Fitting a nanobody to a CooT family nickel-binding protein

A surface that mixes greasy and charged side chains poses a chemical problem: a binder has to cover the hydrocarbon without stranding polar groups away from water. This site on a CooT family nickel-binding protein from Methanomassiliicoccales is such a surface, with leucines and valines lying among acidic residues.

Target sequence: MCRSTVYMSTKEGVLELVQNAVRLNLEDDLLIIIDDVGERLELRNVRIQEVNLISNNIVLAKDPSEN

Starting nanobody: QVQLVESGGGLVQPGGSLRLSCAASGRGLEDYHINWVRQPPGKGLEWVSGIILIIDNTTYADSVEGRFTIIRDNDKKMVYLQMTSLKTEDTAVYYCAKGPAIRRIGGLDYEGQGTQVTVSS

Structure prediction before any mutation:
């Protein structure tokens, strides 16, 4: 129940980025995703499109305000 | 669907350079997460590098960071792995694969036979 799946929204639908995310930190333009074994993914140029707290799904999208 | 085929391996000396190719066929490449993984002799698969194509985000294993660079060419539907300062421990069969973006081999989808890289003096 404490784990989320993080997806990237694309033209072909949503593609899985992280299966068992336990933490997301947003610092300025940097999104840091940490999974259940402590691996981290650092992303720039993304925005959070949706957080579904019932299904524990998080959808990211490309940030249109960055080139 | 996109299909991936590796090429560009060979024999190089320690300190040398080599560029691996991952050719994509089928639909457009820019929406996929592409990973490079390798299998050293007598060992299991090891994640090397990845790119989230839609946002041009690249990641590297600590053991290769600063030495390897992942490069994309959408027009040719290619992803490359530029390897420099090669070490004997980089000897492996290298594969490119689709799948999740987080530094792990779990959930990766392999289709090619891989390409052999041998670093030996």

Numbering runs sequentially along each chain, without an antibody scheme. Every structure and effect on binding here is computed rather than measured. Each trial edits the baseline, the best design so far.

Trial 1. Incorporating H33V in the binder's first loop, CDR1, is predicted to boost affinity. His33 lies against the target's Met8, Leu15 and Leu17, while valine reaches only Leu15. A small nonpolar residue may suit this greasy patch better and let the binder settle, since its Pro100 and Ala101 gain contacts. The edit joins the baseline.

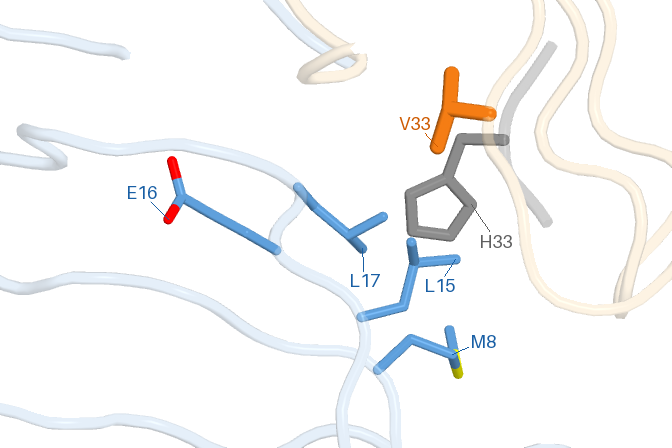
H33V, with the old side chain gray, the new one orange and target Met8, Leu15 and Leu17 blue. In every panel, a dashed line is a polar contact in that particular model; the discussion ignores those that don't recur across predictions.

Trial 2. If the binder undergoes R103K in CDR3, its complex is expected to form about as readily. Both side chains are positive, and both only graze the target's Glu39 and Arg40. The baseline keeps arginine.

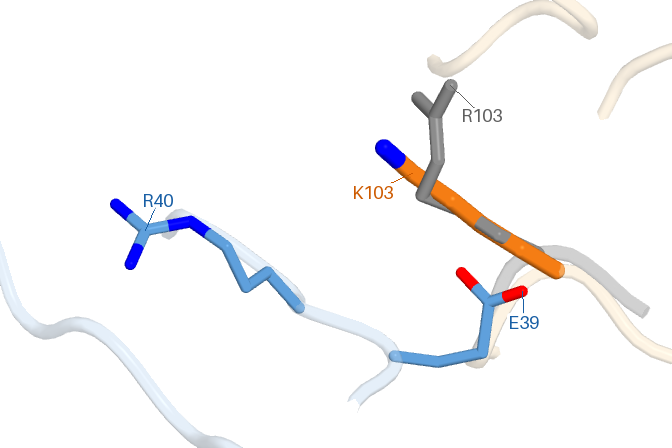
R103K beside target Glu39 and Arg40.

Trial 3. For the E30W and I52F variant, we'd expect binding far weaker than the baseline's. Binder Glu30 has no stable partner, while Ile52 in CDR2 rests on target Leu17 and Leu41. Phenylalanine might crowd those leucines, but the variant cannot be placed reliably, leaving the cause uncertain. Both edits are dropped.

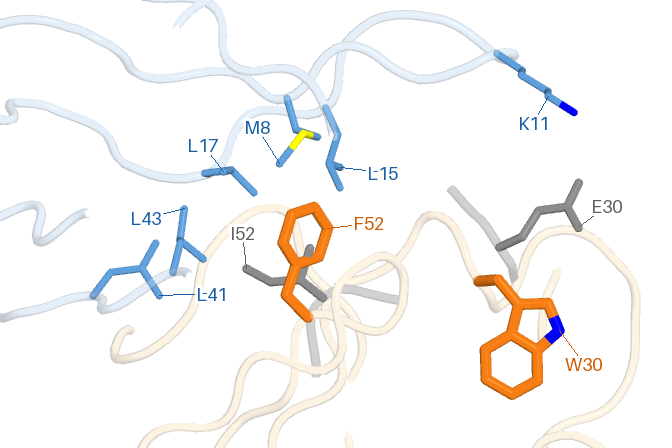
I52F and E30W with target Lys11, Leu17 and Leu41.

Trial 4. Introduce T59L, just past CDR2, and you get a predicted improvement in binding. Threonine hardly reaches the target's Leu41, whereas the longer leucine nestles against it. CDR3 also shifts, trading a backbone hydrogen bond with target Leu17 for backbone bonds with Glu16, so the benefit may extend beyond local packing. The edit is kept.

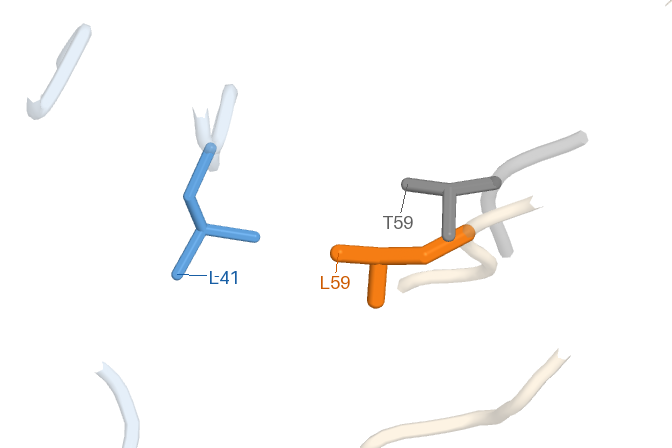
T59L beside target Leu41.

Trial 5. After R103D, the binder is predicted to hold the target more loosely than the baseline does. Binder Arg103 now makes a salt bridge with target Glu39 and a hydrogen bond to the backbone of Arg40. Aspartate loses both, and its charge is probably unwelcome beside a glutamate. Arginine stays.

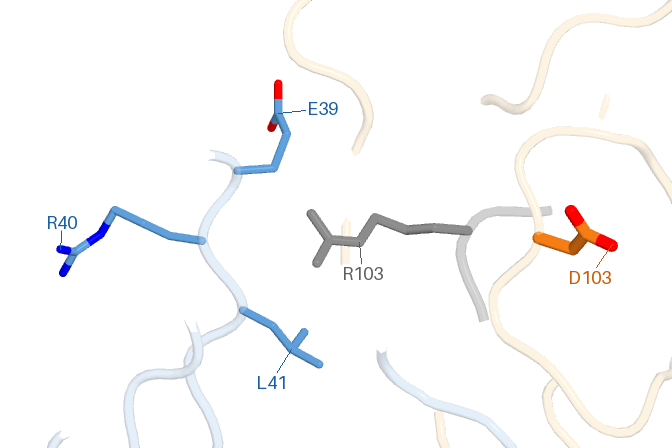
R103D with target Glu39, Arg40 and Leu41.

Trial 6. Incorporating Y32W and A101I is expected to reduce affinity sharply. Either ring at binder position 32 only brushes target Leu15. The new Ile101 meets target Leu41, but the binder's Pro100 and Ile102 lose their backbone bonds to target Glu16. Added packing may not repay the lost strand pairing. Neither edit is kept.

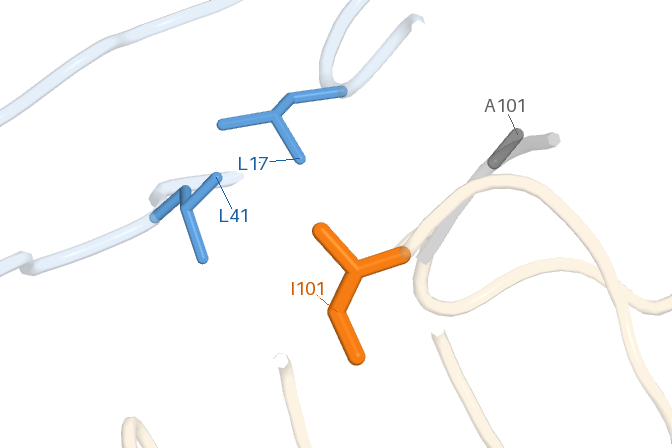
A101I near target Leu17 and Leu41, with the old binder laid onto the new pose.

Trial 7. With Y32H, I55L, N57T and I102F, the modelled complex forms less readily. On the binder, His32 stays peripheral, Leu55 trades target Lys62 for Leu43, and Thr57 lacks asparagine's hydrogen bonds to the backbone of target Glu42 and Arg44. Binder Phe102 reaches target Leu41 as Leu59 loses it, hinting at competition for that surface. No single edit can be blamed, and the baseline stands.

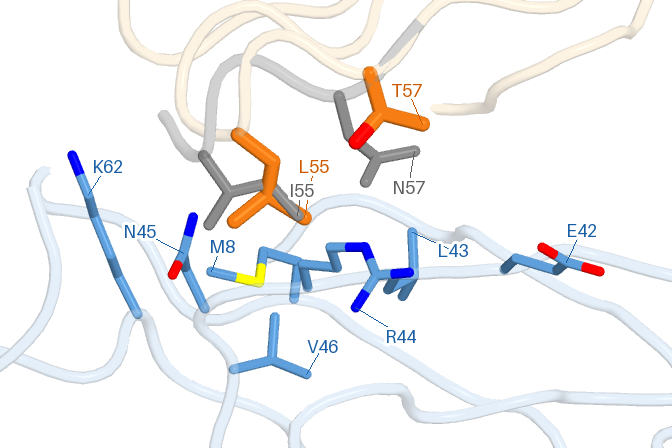
I55L and N57T with target Glu42, Leu43, Arg44 and Lys62.

Trial 8. For D31L, we'd expect much weaker binding than the baseline's. The binder's Asp31 hydrogen bonds to a target loop, at Thr10 and the backbone of Lys11 and Glu12. Leucine's side chain cannot make these bonds, which may explain why no dependable bound arrangement emerges. Aspartate is retained.

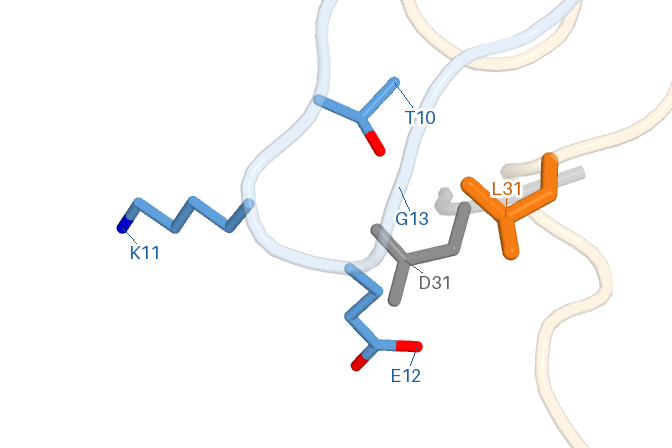
D31L beside target Thr10, Lys11 and Glu12.

Trial 9. Introduce D31K and the prediction is a steep decline in binding. Lysine replaces a pairing of like charges with a salt bridge to target Glu12, but the loop hydrogen bonds vanish and binder Ile54 leaves target Met8. Aspartate's fit apparently matters more than charge matching, and it stays.

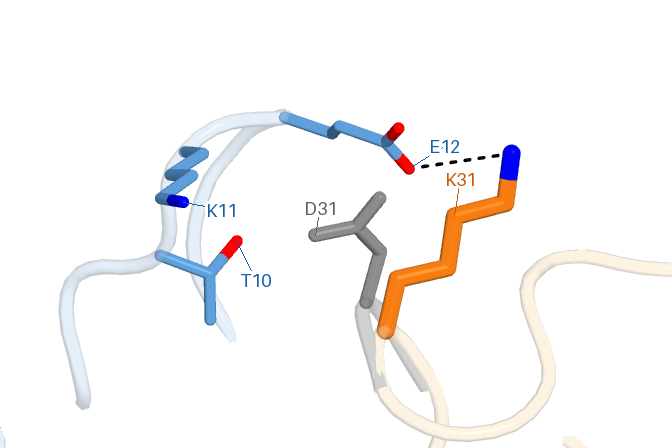
D31K beside target Thr10, Lys11 and Glu12.

Trial 10. After D31H and I55M, the modelled binder holds on far more loosely. Histidine touches target Thr10 and Glu12 without the old hydrogen bonds. Methionine adds target Leu43 to isoleucine's contacts, while the binder's Ile54 and Asn57 lose packing. This echoes the other Asp31 replacements, though I55M may contribute. Both edits are discarded.

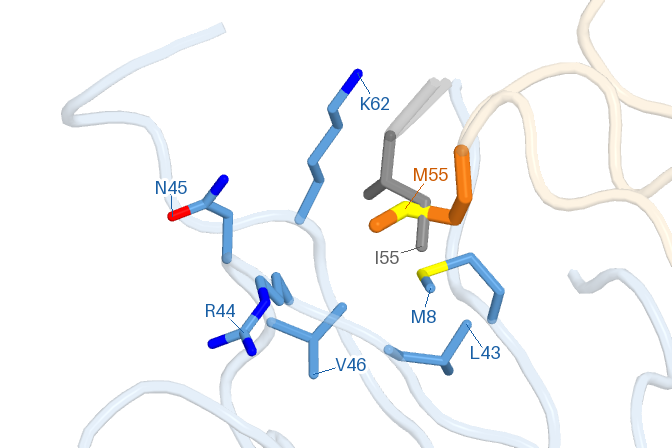
I55M among target Met8, Leu43, Val46 and Lys62.

Trial 11. Incorporating I102A is predicted to cut affinity greatly. Binder Ile102 leans on target Leu17 and pairs its backbone with Glu16. Alanine makes only glancing contact, and the binder's Pro100 and Arg104 also lose their links to target Glu16. A methyl group seems too little to hold CDR3 in position. The baseline is unchanged.

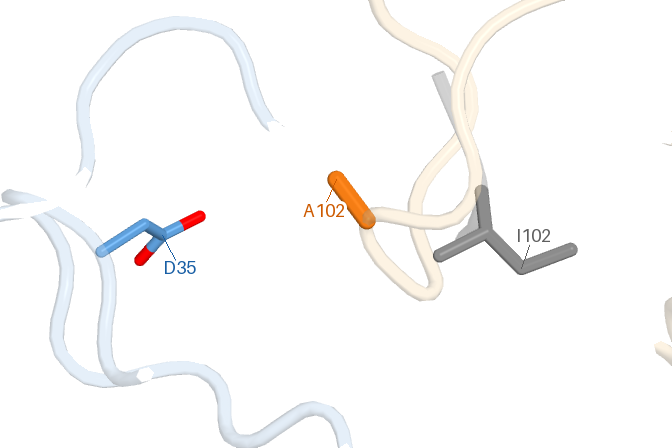
I102A near target Asp35, with the old binder laid onto the new pose.

Trial 12. If the binder undergoes I102N and G107Y, its complex is expected to form more readily. Asparagine gives up isoleucine's contacts to lie against target Val18, hydrogen bonding to Asp35 and the backbone of Gln19. Tyrosine, where glycine had no lasting contact, covers target Gln19 and hydrogen bonds to Asn20. Either edit could supply the gain, which comes even though binder Asp31 loses its bond to target Thr10. Both carry forward.

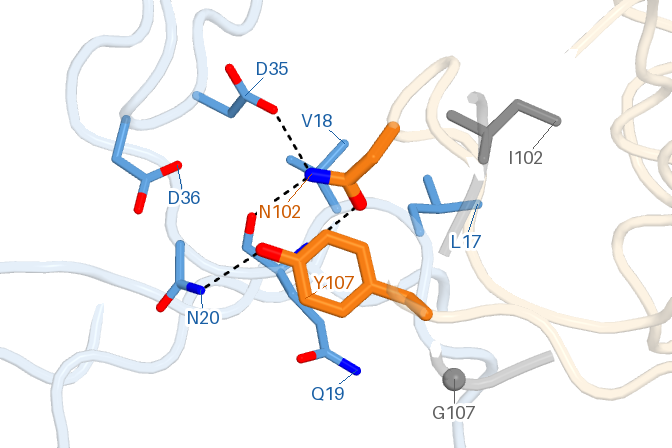
I102N and G107Y near target Val18, Gln19, Asn20 and Asp35, with the old binder laid onto the new pose.

Trial 13. For the D31L, I54L, L59I and R103L variant, we'd expect far weaker binding. In the baseline, these positions engage the target's Thr10, Met8, Lys62, Leu41 and Glu39. The variant has no trustworthy placement to compare. D31L was damaging alone and is a plausible contributor. All four are dropped.

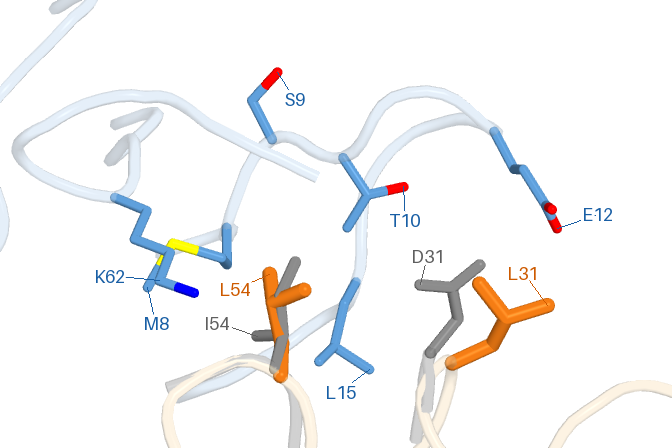
I54L and D31L with target Met8, Thr10, Glu12 and Lys62.

Trial 14. Introduce R104S and you get essentially no shift in predicted binding. Arginine forms salt bridges with target Asp35 and Asp36, while serine makes no persistent contact. The contacts do not explain why this costs so little. Arginine remains in the baseline.

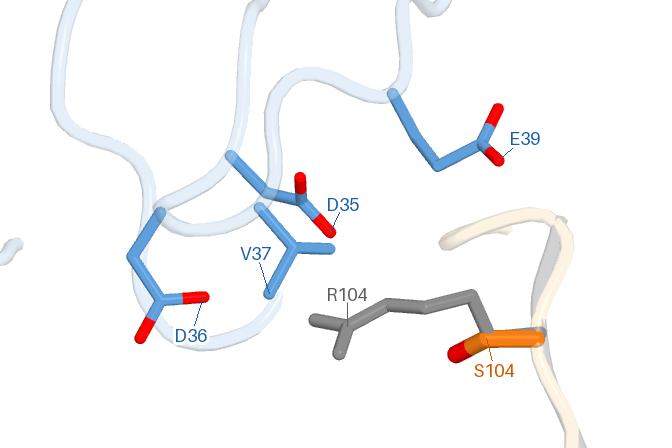
R104S with target Asp35, Asp36, Val37 and Glu39.

Trial 15. After D31L, Y32H, L59P and A101S, the binder's predicted grip is far looser. Its Leu31 lies against target Glu12 and Gly13 instead of Thr10, and Pro59 loses target Leu41. Binder His32 and Ser101 preserve the earlier contacts. Removing aspartate and putting proline into a strand could both be costly. None of these edits is kept.

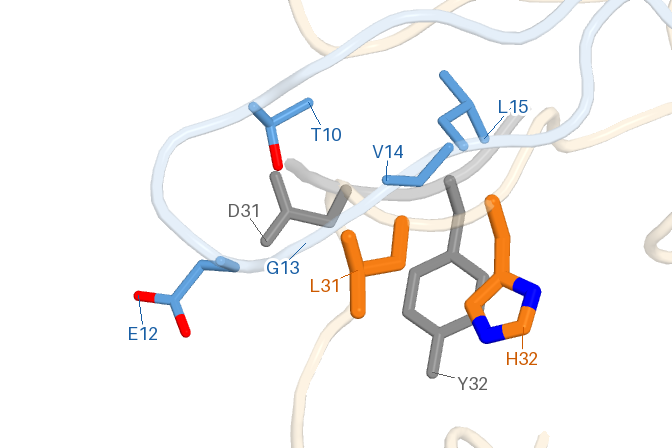
D31L and Y32H with target Thr10, Glu12, Gly13 and Leu15.

Trial 16. Incorporating I55L, N57T, L59T and P100N is predicted to boost affinity. The binder's Leu55 and Thr57 both gain target Leu43, giving up the Lys62 contact and Glu42 backbone bond respectively, while Thr59 retreats from target Leu41. Binder Asn100 keeps proline's packing against target Glu16 and Leu17 and adds a hydrogen bond to Glu16. That bond may help, but no variant isolates it. I55L and N57T also appeared in the weaker trial 7 variant, so the accompanying changes matter. All four are kept.

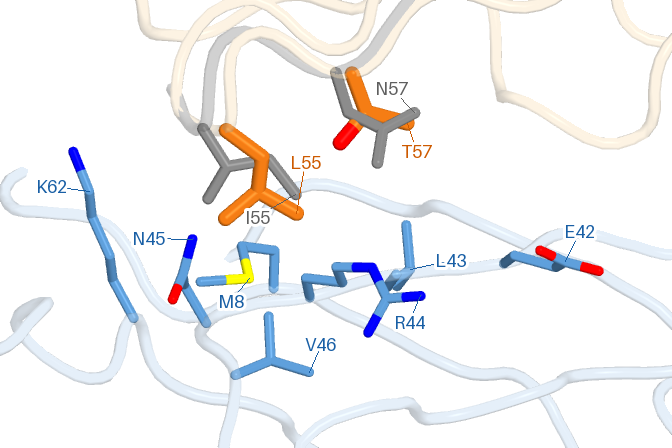
I55L and N57T with target Met8, Glu42, Leu43 and Val46.

This variant is the overall best, with predicted binding far better than the start's. It carries H33V, I55L, N57T, P100N, I102N and G107Y, with position 59 back at threonine.

Final sequence: QVQLVESGGGLVQPGGSLRLSCAASGRGLEDYVINWVRQPPGKGLEWVSGIILILDTTTYADSVEGRFTIIRDNDKKMVYLQMTSLKTEDTAVYYCAKGNANRRIGYLDYEGQGTQVTVSS

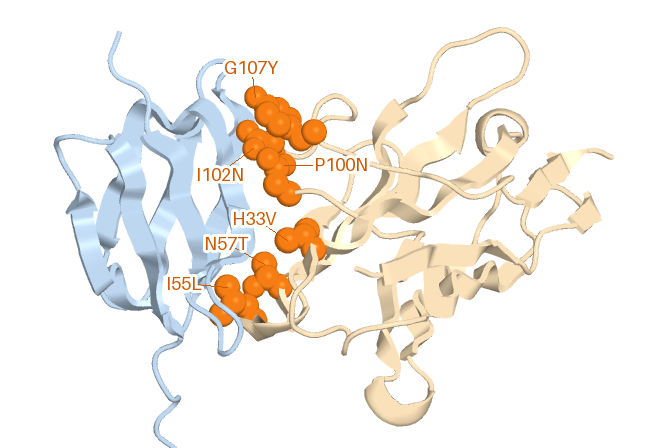
The final complex, with the target pale blue, the binder pale orange and side chains that differ from the start as orange spheres.

The predictions favor a binder with modest aliphatic side chains over the target's greasy strands: Val33 on target Leu15, Ile52 on Leu17 and Leu41, and Leu55 on Met8, Leu43 and Val46, with Thr57 alongside. Leucine at binder position 59 helps alone, though the best design does without it.

Toward the polar edge, they favor hydrogen bonding groups, supported here as a set: binder Asn100, Asn102 and Tyr107 facing target Glu16, Asp35 and Asn20, with the backbone of binder Ala101 paired to target Leu17. They also favor keeping aspartate at binder position 31 and a positive side chain at 103, while 104 tolerates serine. The changes to avoid are replacing Asp31, even to match a charge, placing an acid at 103 and trimming 102 to alanine. Extra bulk at 52 or 101 and proline at 59 deserve caution, although each appears only alongside other edits.